# Tuning a minibinder against a Bacillota 3'-5' exonuclease

The binder covers a patch of helices and adjoining loops on a 3'-5' exonuclease from Bacillota. It has 86 residues and meets this surface mainly through its fourth helix. All structures and outcomes here are computed from a structural model, so they are plausible predictions that no measurement has verified.

Target sequence: MKCRICGSPIDNTNLNRCVRFPICPGFIDEITLTVHSIKEYVIFDLETTGFNKKEDRIIEIGAIKIKNDRIIDSFSTLCSPIKNGKQMYISAKITELTGIKNADLINRIPENEAVKNFMNWLGESKISVAHNGLKFDIPFLKEACKRSNVEFKFTHILDTMLLSKALNYVNNGNIPNNKQETLARYFGIKYGAHRAINDCEALYQIFRMIKDDAVNINFSLKKI

Starting binder: MTDLERHKALVRELLAKAKAAKQAGQSIAEVLGPQRAEVEEAIAAIRATDAEAARERGGGEMSPEEVRRNRIRFNLEQLLEQIRNQ

Modelled complex:
């Protein structure tokens, strides 16, 4: 693949920029990032007080940075869910689902600091991977960044739920649904850790298994 | 033909039969019912093989063969549930 501006090769490990970047600002829009082309990406997971991106708050961010099929860094933070200057409290159901107790959320950094730290931790990494992240994690994080006056830095997502659907596991009868827990059981990956970082590690193992099944699938990442 | 290949072929056959039955509006339980014992025998065989493999491994991550057998067993257990839900 060649840069449209100068004809030099494209660096597909750096968001399809020209190898001469920043001297040549070119990249090619025709190169579609795919499940097989990404070599550096961030798997992330959010735990929240609920599902409403405007009314609910992030309580945990977990992430791992992958480069050349190895975990090279991790990020994990709890944050105090503050709304209108007051501490929010999570329900017993959310504690059961996440393993996070209200006591764990007292006197933690606020959401704005947590998202600032997460975006800074990304560095040059702009490709995200998350399960159902296109519908949930990405919009939720974008709203939190907006609330926090923090620049949202991810440019693409590979949604592993959409990838699983593209593999037709449910339609073929292999699994009853595309939930992460179901995929973990199908692939024999331990899934019962409640914390976001452990969910990221499980998702990485699931993603590797799906990639092995997807050798002949042209699955493109979504711009976000 | 290895046990793995035999069980994988059984899954492929039964999943295809279940899909065809669903598309034709037929009962999956009735169509697959005659093969219930074959499914149960395959699940038991895989469980026995994996129990021995786990003892020999002594812990840690499942081997690639254990993962493949787990996927087959998971499929067979889902098929068995469909057979039983009549």
């Amino acid at each position: 693949m060649k840069c449209r501006i100068c004809g030099s090769p494209i660096d597909n490990t750096n968001l399809n920029r020209c190898v001469r970047f920043p001297i040549c600002p070119g990249f090619i829009d025709e190169i579609t990032l795919t499940v097989h082309s990404i070599k550096e990406y961030v798997i992330f997971d959010l735990e929240t007080t609920g599902f409403n991106k405007k009314e609910d708050r992030i309580i945990e961010i977990g992430a791992i940075k992958i480069k050349n099929d190895r975990i090279i860094d991790s990020f994990s933070t709890l944050c105090s869910p503050i709304k209108n200057g007051k501490q929010m409290y999570i329900s017993a159901k959310i504690t059961e689902l996440t393993g996070i107790k209200n006591a764990d959320l007292i006197n933690r950094i606020p959401e704005n600091e947590a998202v600032k730290n997460f975006m800074n931790w990304l560095g040059e990494s702009k490709i995200s991977v998350a399960h159902n992240g296109l519908k949930f994690d990405i919009p939720f994080l974008k709203e939190a960044c907006k609330r926090s006056n923090v620049e949202f830095k991810f440019t693409h997502i590979l949604d592993t739920m959409l990838l699983s659907k593209a593999l037709n596991y449910v339609n073929n009868g292999n699994i009853p649904n595309n939930k992460q827990e179901t995929l973990a059981r199908y692939f024999g990956i331990k899934y019962g850790a409640h914390r976001a970082i452990n969910d990221c590690e499980a998702l990485y193992q699931i993603f590797r298994m799906i990639k092995d099944d997807a050798v002949n699938i042209n699955f493109s990442l979504k711009k976000i | 033909m290895t046990d793995l290949e035999r069980h994988k072929a059984l899954v492929r056959e039964l999943l295809a039969k279940a899909k065809a039955a669903k598309q034709a509006g037929q009962s999956i339980a009735e169509v697959l019912g005659p093969q219930r014992a074959e499914v149960e025998e395959a699940i038991a065989a895989i469980r026995a093989t994996d129990a021995e493999a786990a003892r020999e491994r002594g812990g840690g991550e499942m081997s690639p063969e254990e993962v493949r057998r787990n996927r087959i067993r998971f499929n067979l257990e889902q098929l068995l549930e469909q057979i039983r839900n009549q």

Each round makes one edit to the current lead, the best design so far, and is judged against it.

## The loop at target Gly173 and Asn174

Round 1 tries L15D in the binder's first helix, where Leu15 rests against target Gly173. Introduced into this binder, it is a large predicted setback for binding, and the starting design remains the lead. The variant has no reliable placement on the target. A likely reason is that aspartate brings a charge, costly to strip of water, to a spot suited to nonpolar packing.

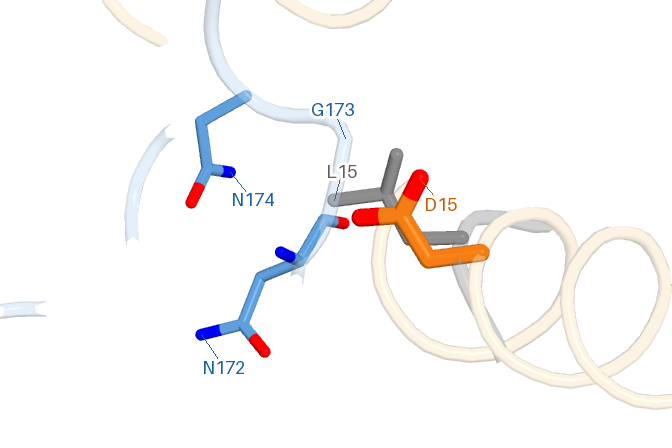
L15D laid onto the earlier design's pose, with the old side chain gray, the new one orange, and target Asn172, Gly173 and Asn174 blue. These views use one predicted model apiece and draw its polar contacts as dashes; a bond that most other predictions lack is treated as absent in the text.

Round 2 makes N75T in the fourth helix, where Asn75 touches and hydrogen-bonds to target Asn174. The predicted consequence for complex formation is a large gain, and the edit is carried forward. Thr75 still touches Asn174 but now bonds to its backbone. Binder Phe74 also gains contact with target Thr182, and binder Gln78 with target Pro176, suggesting that the shorter side chain lets the helix settle closer.

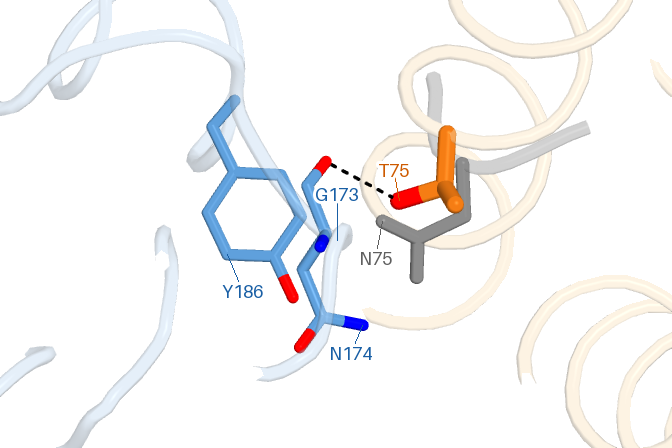
N75T beside target Gly173, Asn174 and Tyr186.

## Around target Tyr186 and Asp213

Round 3 tests R71Q. Binder Arg71 lies against target Tyr186 and Phe187, hydrogen-bonds to that tyrosine and forms a salt bridge with target Asp213. The prediction flags a possible large loss of affinity, so Arg71 stays. Gln71 still touches both aromatic residues but makes neither polar interaction, and binder Phe74 loses target Thr182. Shorter and uncharged, glutamine probably cannot supply what this site needs beyond packing.

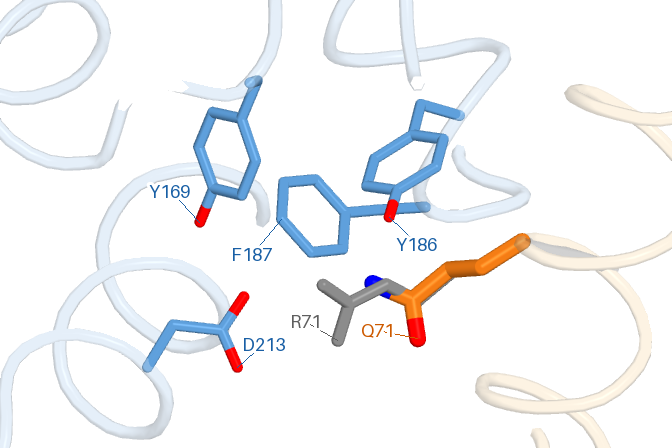
R71Q with target Tyr169, Tyr186, Phe187 and Asp213.

Round 4 replaces the same salt-bridging arginine with an aromatic residue, R71Y. The change is predicted to hurt binding severely and is dropped. No dependable bound arrangement emerges. A ring might seem a match for aromatic neighbours, but tyrosine is rigid and offers target Asp213 no positive charge, which may explain the result.

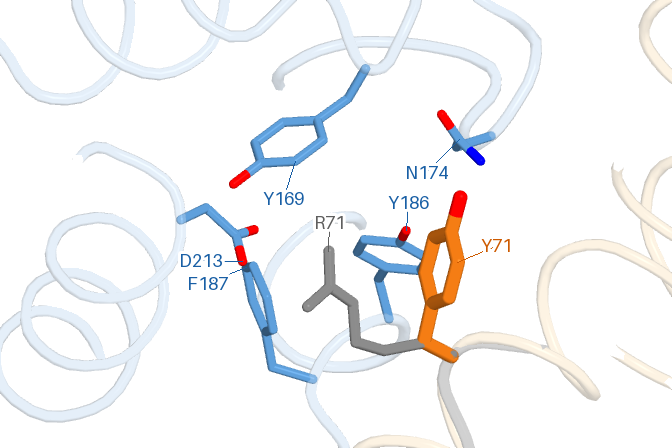
R71Y laid onto the earlier design's pose, near target Tyr186, Phe187 and Asp213.

## Beside target Pro176

Round 5 introduces Q78F, where binder Gln78 touches only target Pro176. In this binder, the edit is a predicted improvement for binding, and it joins N75T in the current lead. Phe78 keeps the proline contact and extends across target Gly173 and Ile175. A broad nonpolar ring probably suits these residues better than an amide, since none has a polar side chain.

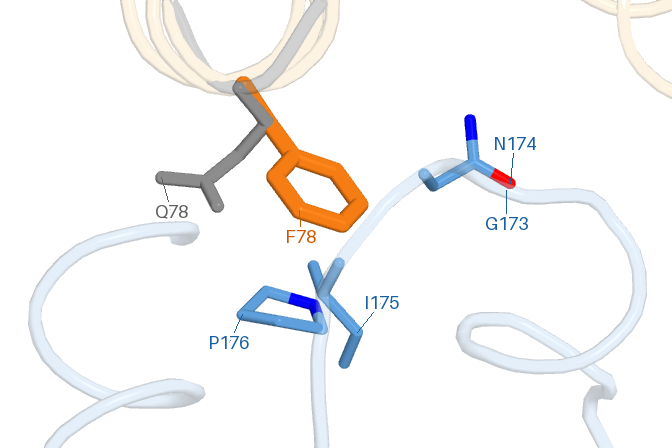
Q78F with target Gly173, Asn174, Ile175 and Pro176.

## The stretch from target Thr182 to Gly188

Round 6 tries M62E in a binder loop, where Met62 leans on target Gly188. The computed consequence is a large loss for complex formation, and Met62 is retained. Glu62 only grazes the glycine, and binder Phe74 loses target Thr182. Methionine can lie against the backbone that glycine leaves exposed, whereas a carboxylate presumably prefers water.

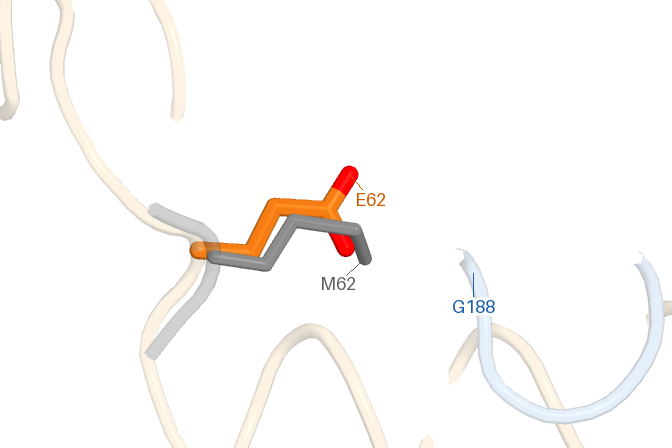
M62E next to target Gly188.

Round 7 makes F74R. Binder Phe74 sits centrally, touching target Ile175, Pro176, Thr182, Arg185 and Tyr186. The model flags a possible steep drop in affinity, and the lead stands. The variant cannot be placed with confidence. Arginine likely fails to fill the ring's space while bringing positive charge near target Arg185.

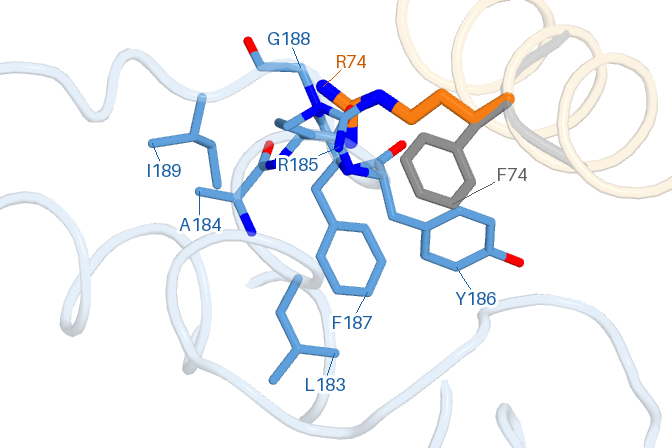
F74R laid onto the earlier design's pose, with target residues Leu183 through Ile189.

Round 8 tests R71L, returning to the binder arginine that links target Tyr186, Phe187 and Asp213. This change is expected to hurt binding greatly and is set aside. The model finds no convincing complex. With amide, aromatic and aliphatic replacements all faring poorly, the position appears to depend on arginine's reach, charge and hydrogen bonding.

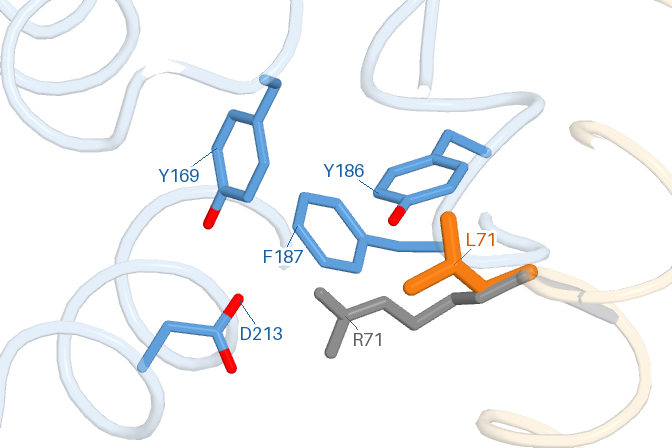
R71L laid onto the earlier design's pose, near target Tyr169, Tyr186, Phe187 and Asp213.

## Facing target Asn174

Round 9 introduces T75F, where binder Thr75 touches target Asn174 and bonds to its backbone. Placed in the current lead, it is a major predicted setback for binding, so Thr75 remains. The bound arrangement becomes uncertain. Phenylalanine has no hydroxyl for that bond and is probably too bulky for a site where threonine also outperforms asparagine.

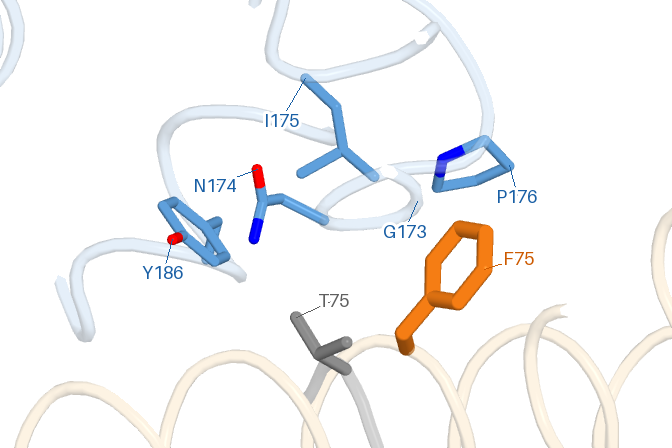
T75F with target Gly173, Asn174, Ile175, Pro176 and Tyr186.

## The edge at target Met209

Round 10 tries V67T, where binder Val67 sits against target Met209. The model shows essentially no difference in complex formation, and the lead keeps valine. Thr67 makes the same contact, probably because it has nearly the same branched shape.

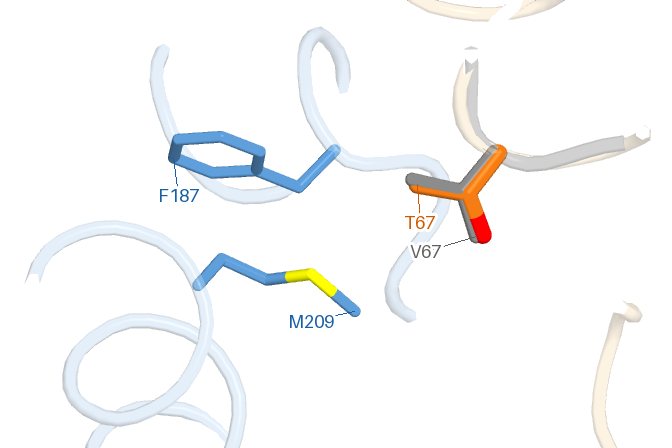
V67T beside target Phe187 and Met209.

Round 11 makes V67H at the same contact with target Met209. The prediction flags it as possibly leaving affinity unchanged, and it is not carried forward. His67 keeps that contact and hydrogen-bonds to the backbone of target Phe187, while binder Asn70 gains contact with target Gly188. The contacts do not explain why these additions bring no benefit.

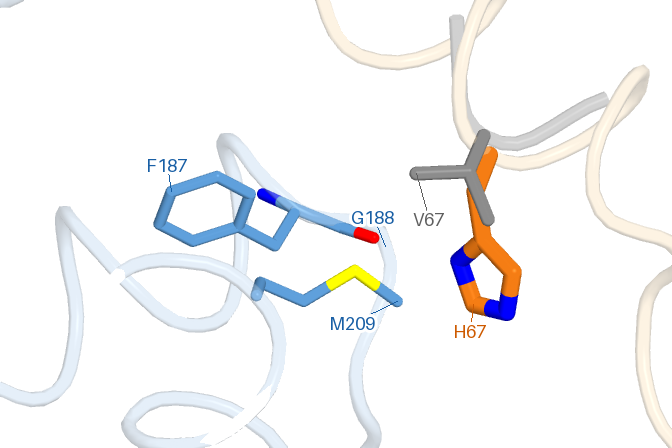
V67H with target Phe187, Gly188 and Met209.

Round 12 tests V67K, again replacing the valine against target Met209. The change is predicted to hurt binding, so Val67 stays. Lys67 loses the methionine and only brushes target Phe187 and Gly188, while binder Phe74 loses target Thr182. Both tolerated replacements keep touching Met209, which suggests that some polarity is acceptable provided this packing survives.

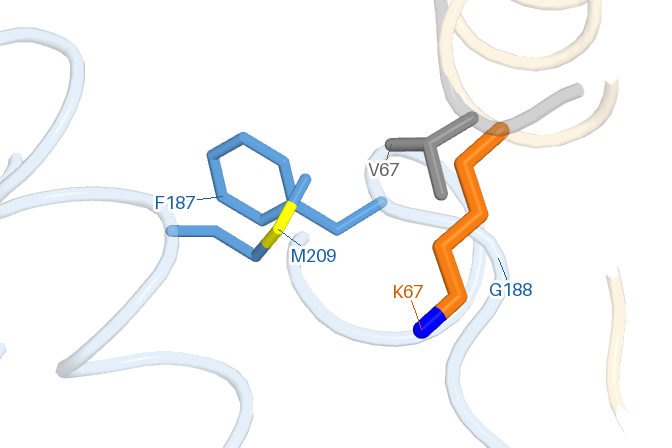
V67K with target Phe187, Gly188 and Met209.

## Along the binder's fourth helix

Round 13 introduces N70Q. Binder Asn70 hydrogen-bonds to the backbone of target Arg185 and Tyr186. In this binder, the edit is a large modelled setback for binding, and Asn70 is kept. No trustworthy placement results. Glutamine carries the same amide one carbon farther out, so it likely overshoots backbone partners that have little freedom to adjust.

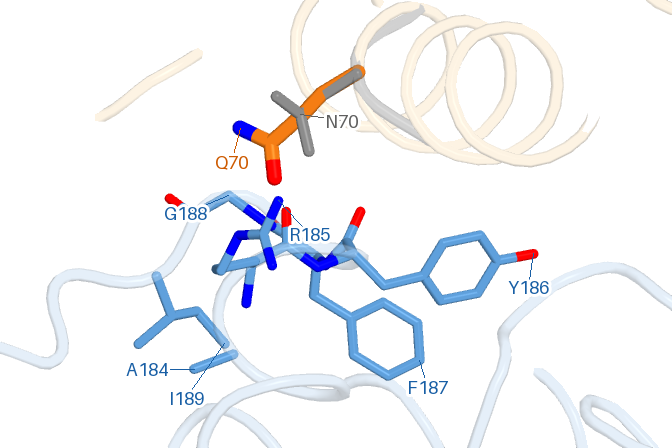
N70Q laid onto the earlier design's pose, with target residues Ala184 through Ile189.

Round 14 tries I83L, where binder Ile83 has no consistent contact with the target. The expected consequence for complex formation is no real difference, and the lead is unchanged. Leu83 has no lasting contact either, so this conservative swap probably lies outside the interface.

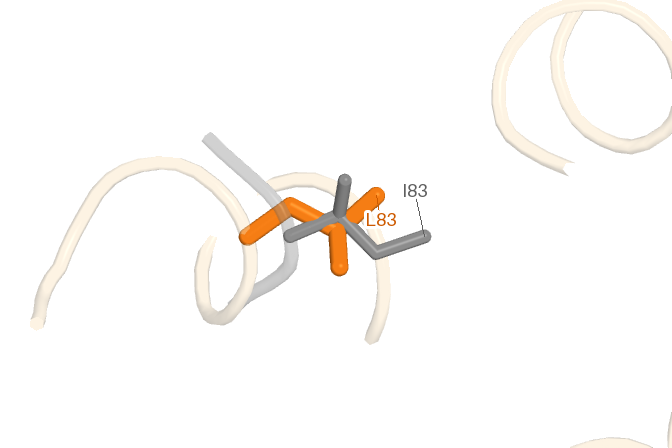
I83L, with no target residue near enough to be drawn.

Round 15 makes F78M, where binder Phe78 covers target Gly173, Ile175 and Pro176. The model flags a possible affinity loss, and Phe78 stays. Met78 touches the same residues plus target Asn174, but binder Phe74 loses target Thr182. A rigid, flat ring may seat the helix better than a flexible chain, even one that touches more of the loop.

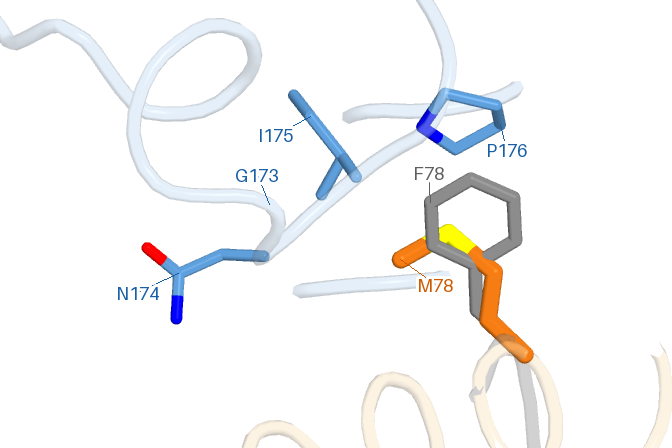
F78M with target Gly173, Asn174, Ile175 and Pro176.

## The whole interface

The best design in the series carries N75T and Q78F. It is predicted to bind far better than the start, with a confidently modelled interface.

Final binder: MTDLERHKALVRELLAKAKAAKQAGQSIAEVLGPQRAEVEEAIAAIRATDAEAARERGGGEMSPEEVRRNRIRFTLEFLLEQIRNQ

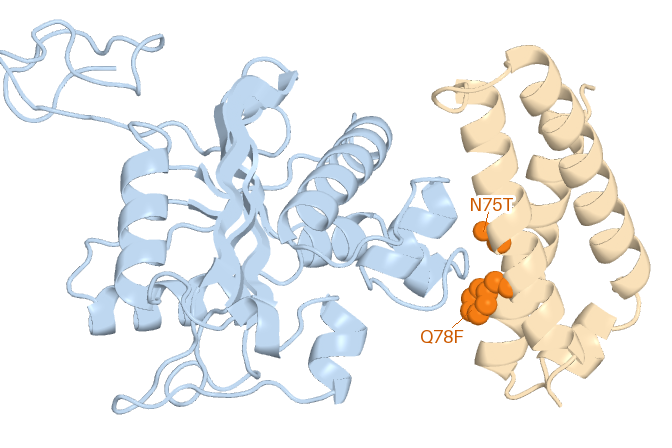
The whole final complex, with the target pale blue, the binder pale orange and the side chains changed by N75T and Q78F as orange spheres.

The predictions favor a binder whose fourth helix combines aromatic packing with closely fitted polar groups. Binder Phe74 spans the target from Ile175 to Tyr186, and binder Phe78 covers the target loop from Gly173 to Pro176. Short polar side chains bond to the target's backbone, Thr75 at target Asn174 and Asn70 at target Arg185 and Tyr186. Binder Arg71 supplies the length and positive charge to engage both target Tyr186 and Asp213.

At the edges, the predictions favor nonpolar Leu15 and Met62 against the target's glycines, and an uncharged residue at binder position 67 that stays against target Met209. They disfavor acidic residues at binder positions 15 and 62, lysine at 67, arginine at 74, larger side chains at 70 and 75, and giving up either Arg71 or the ring at 78.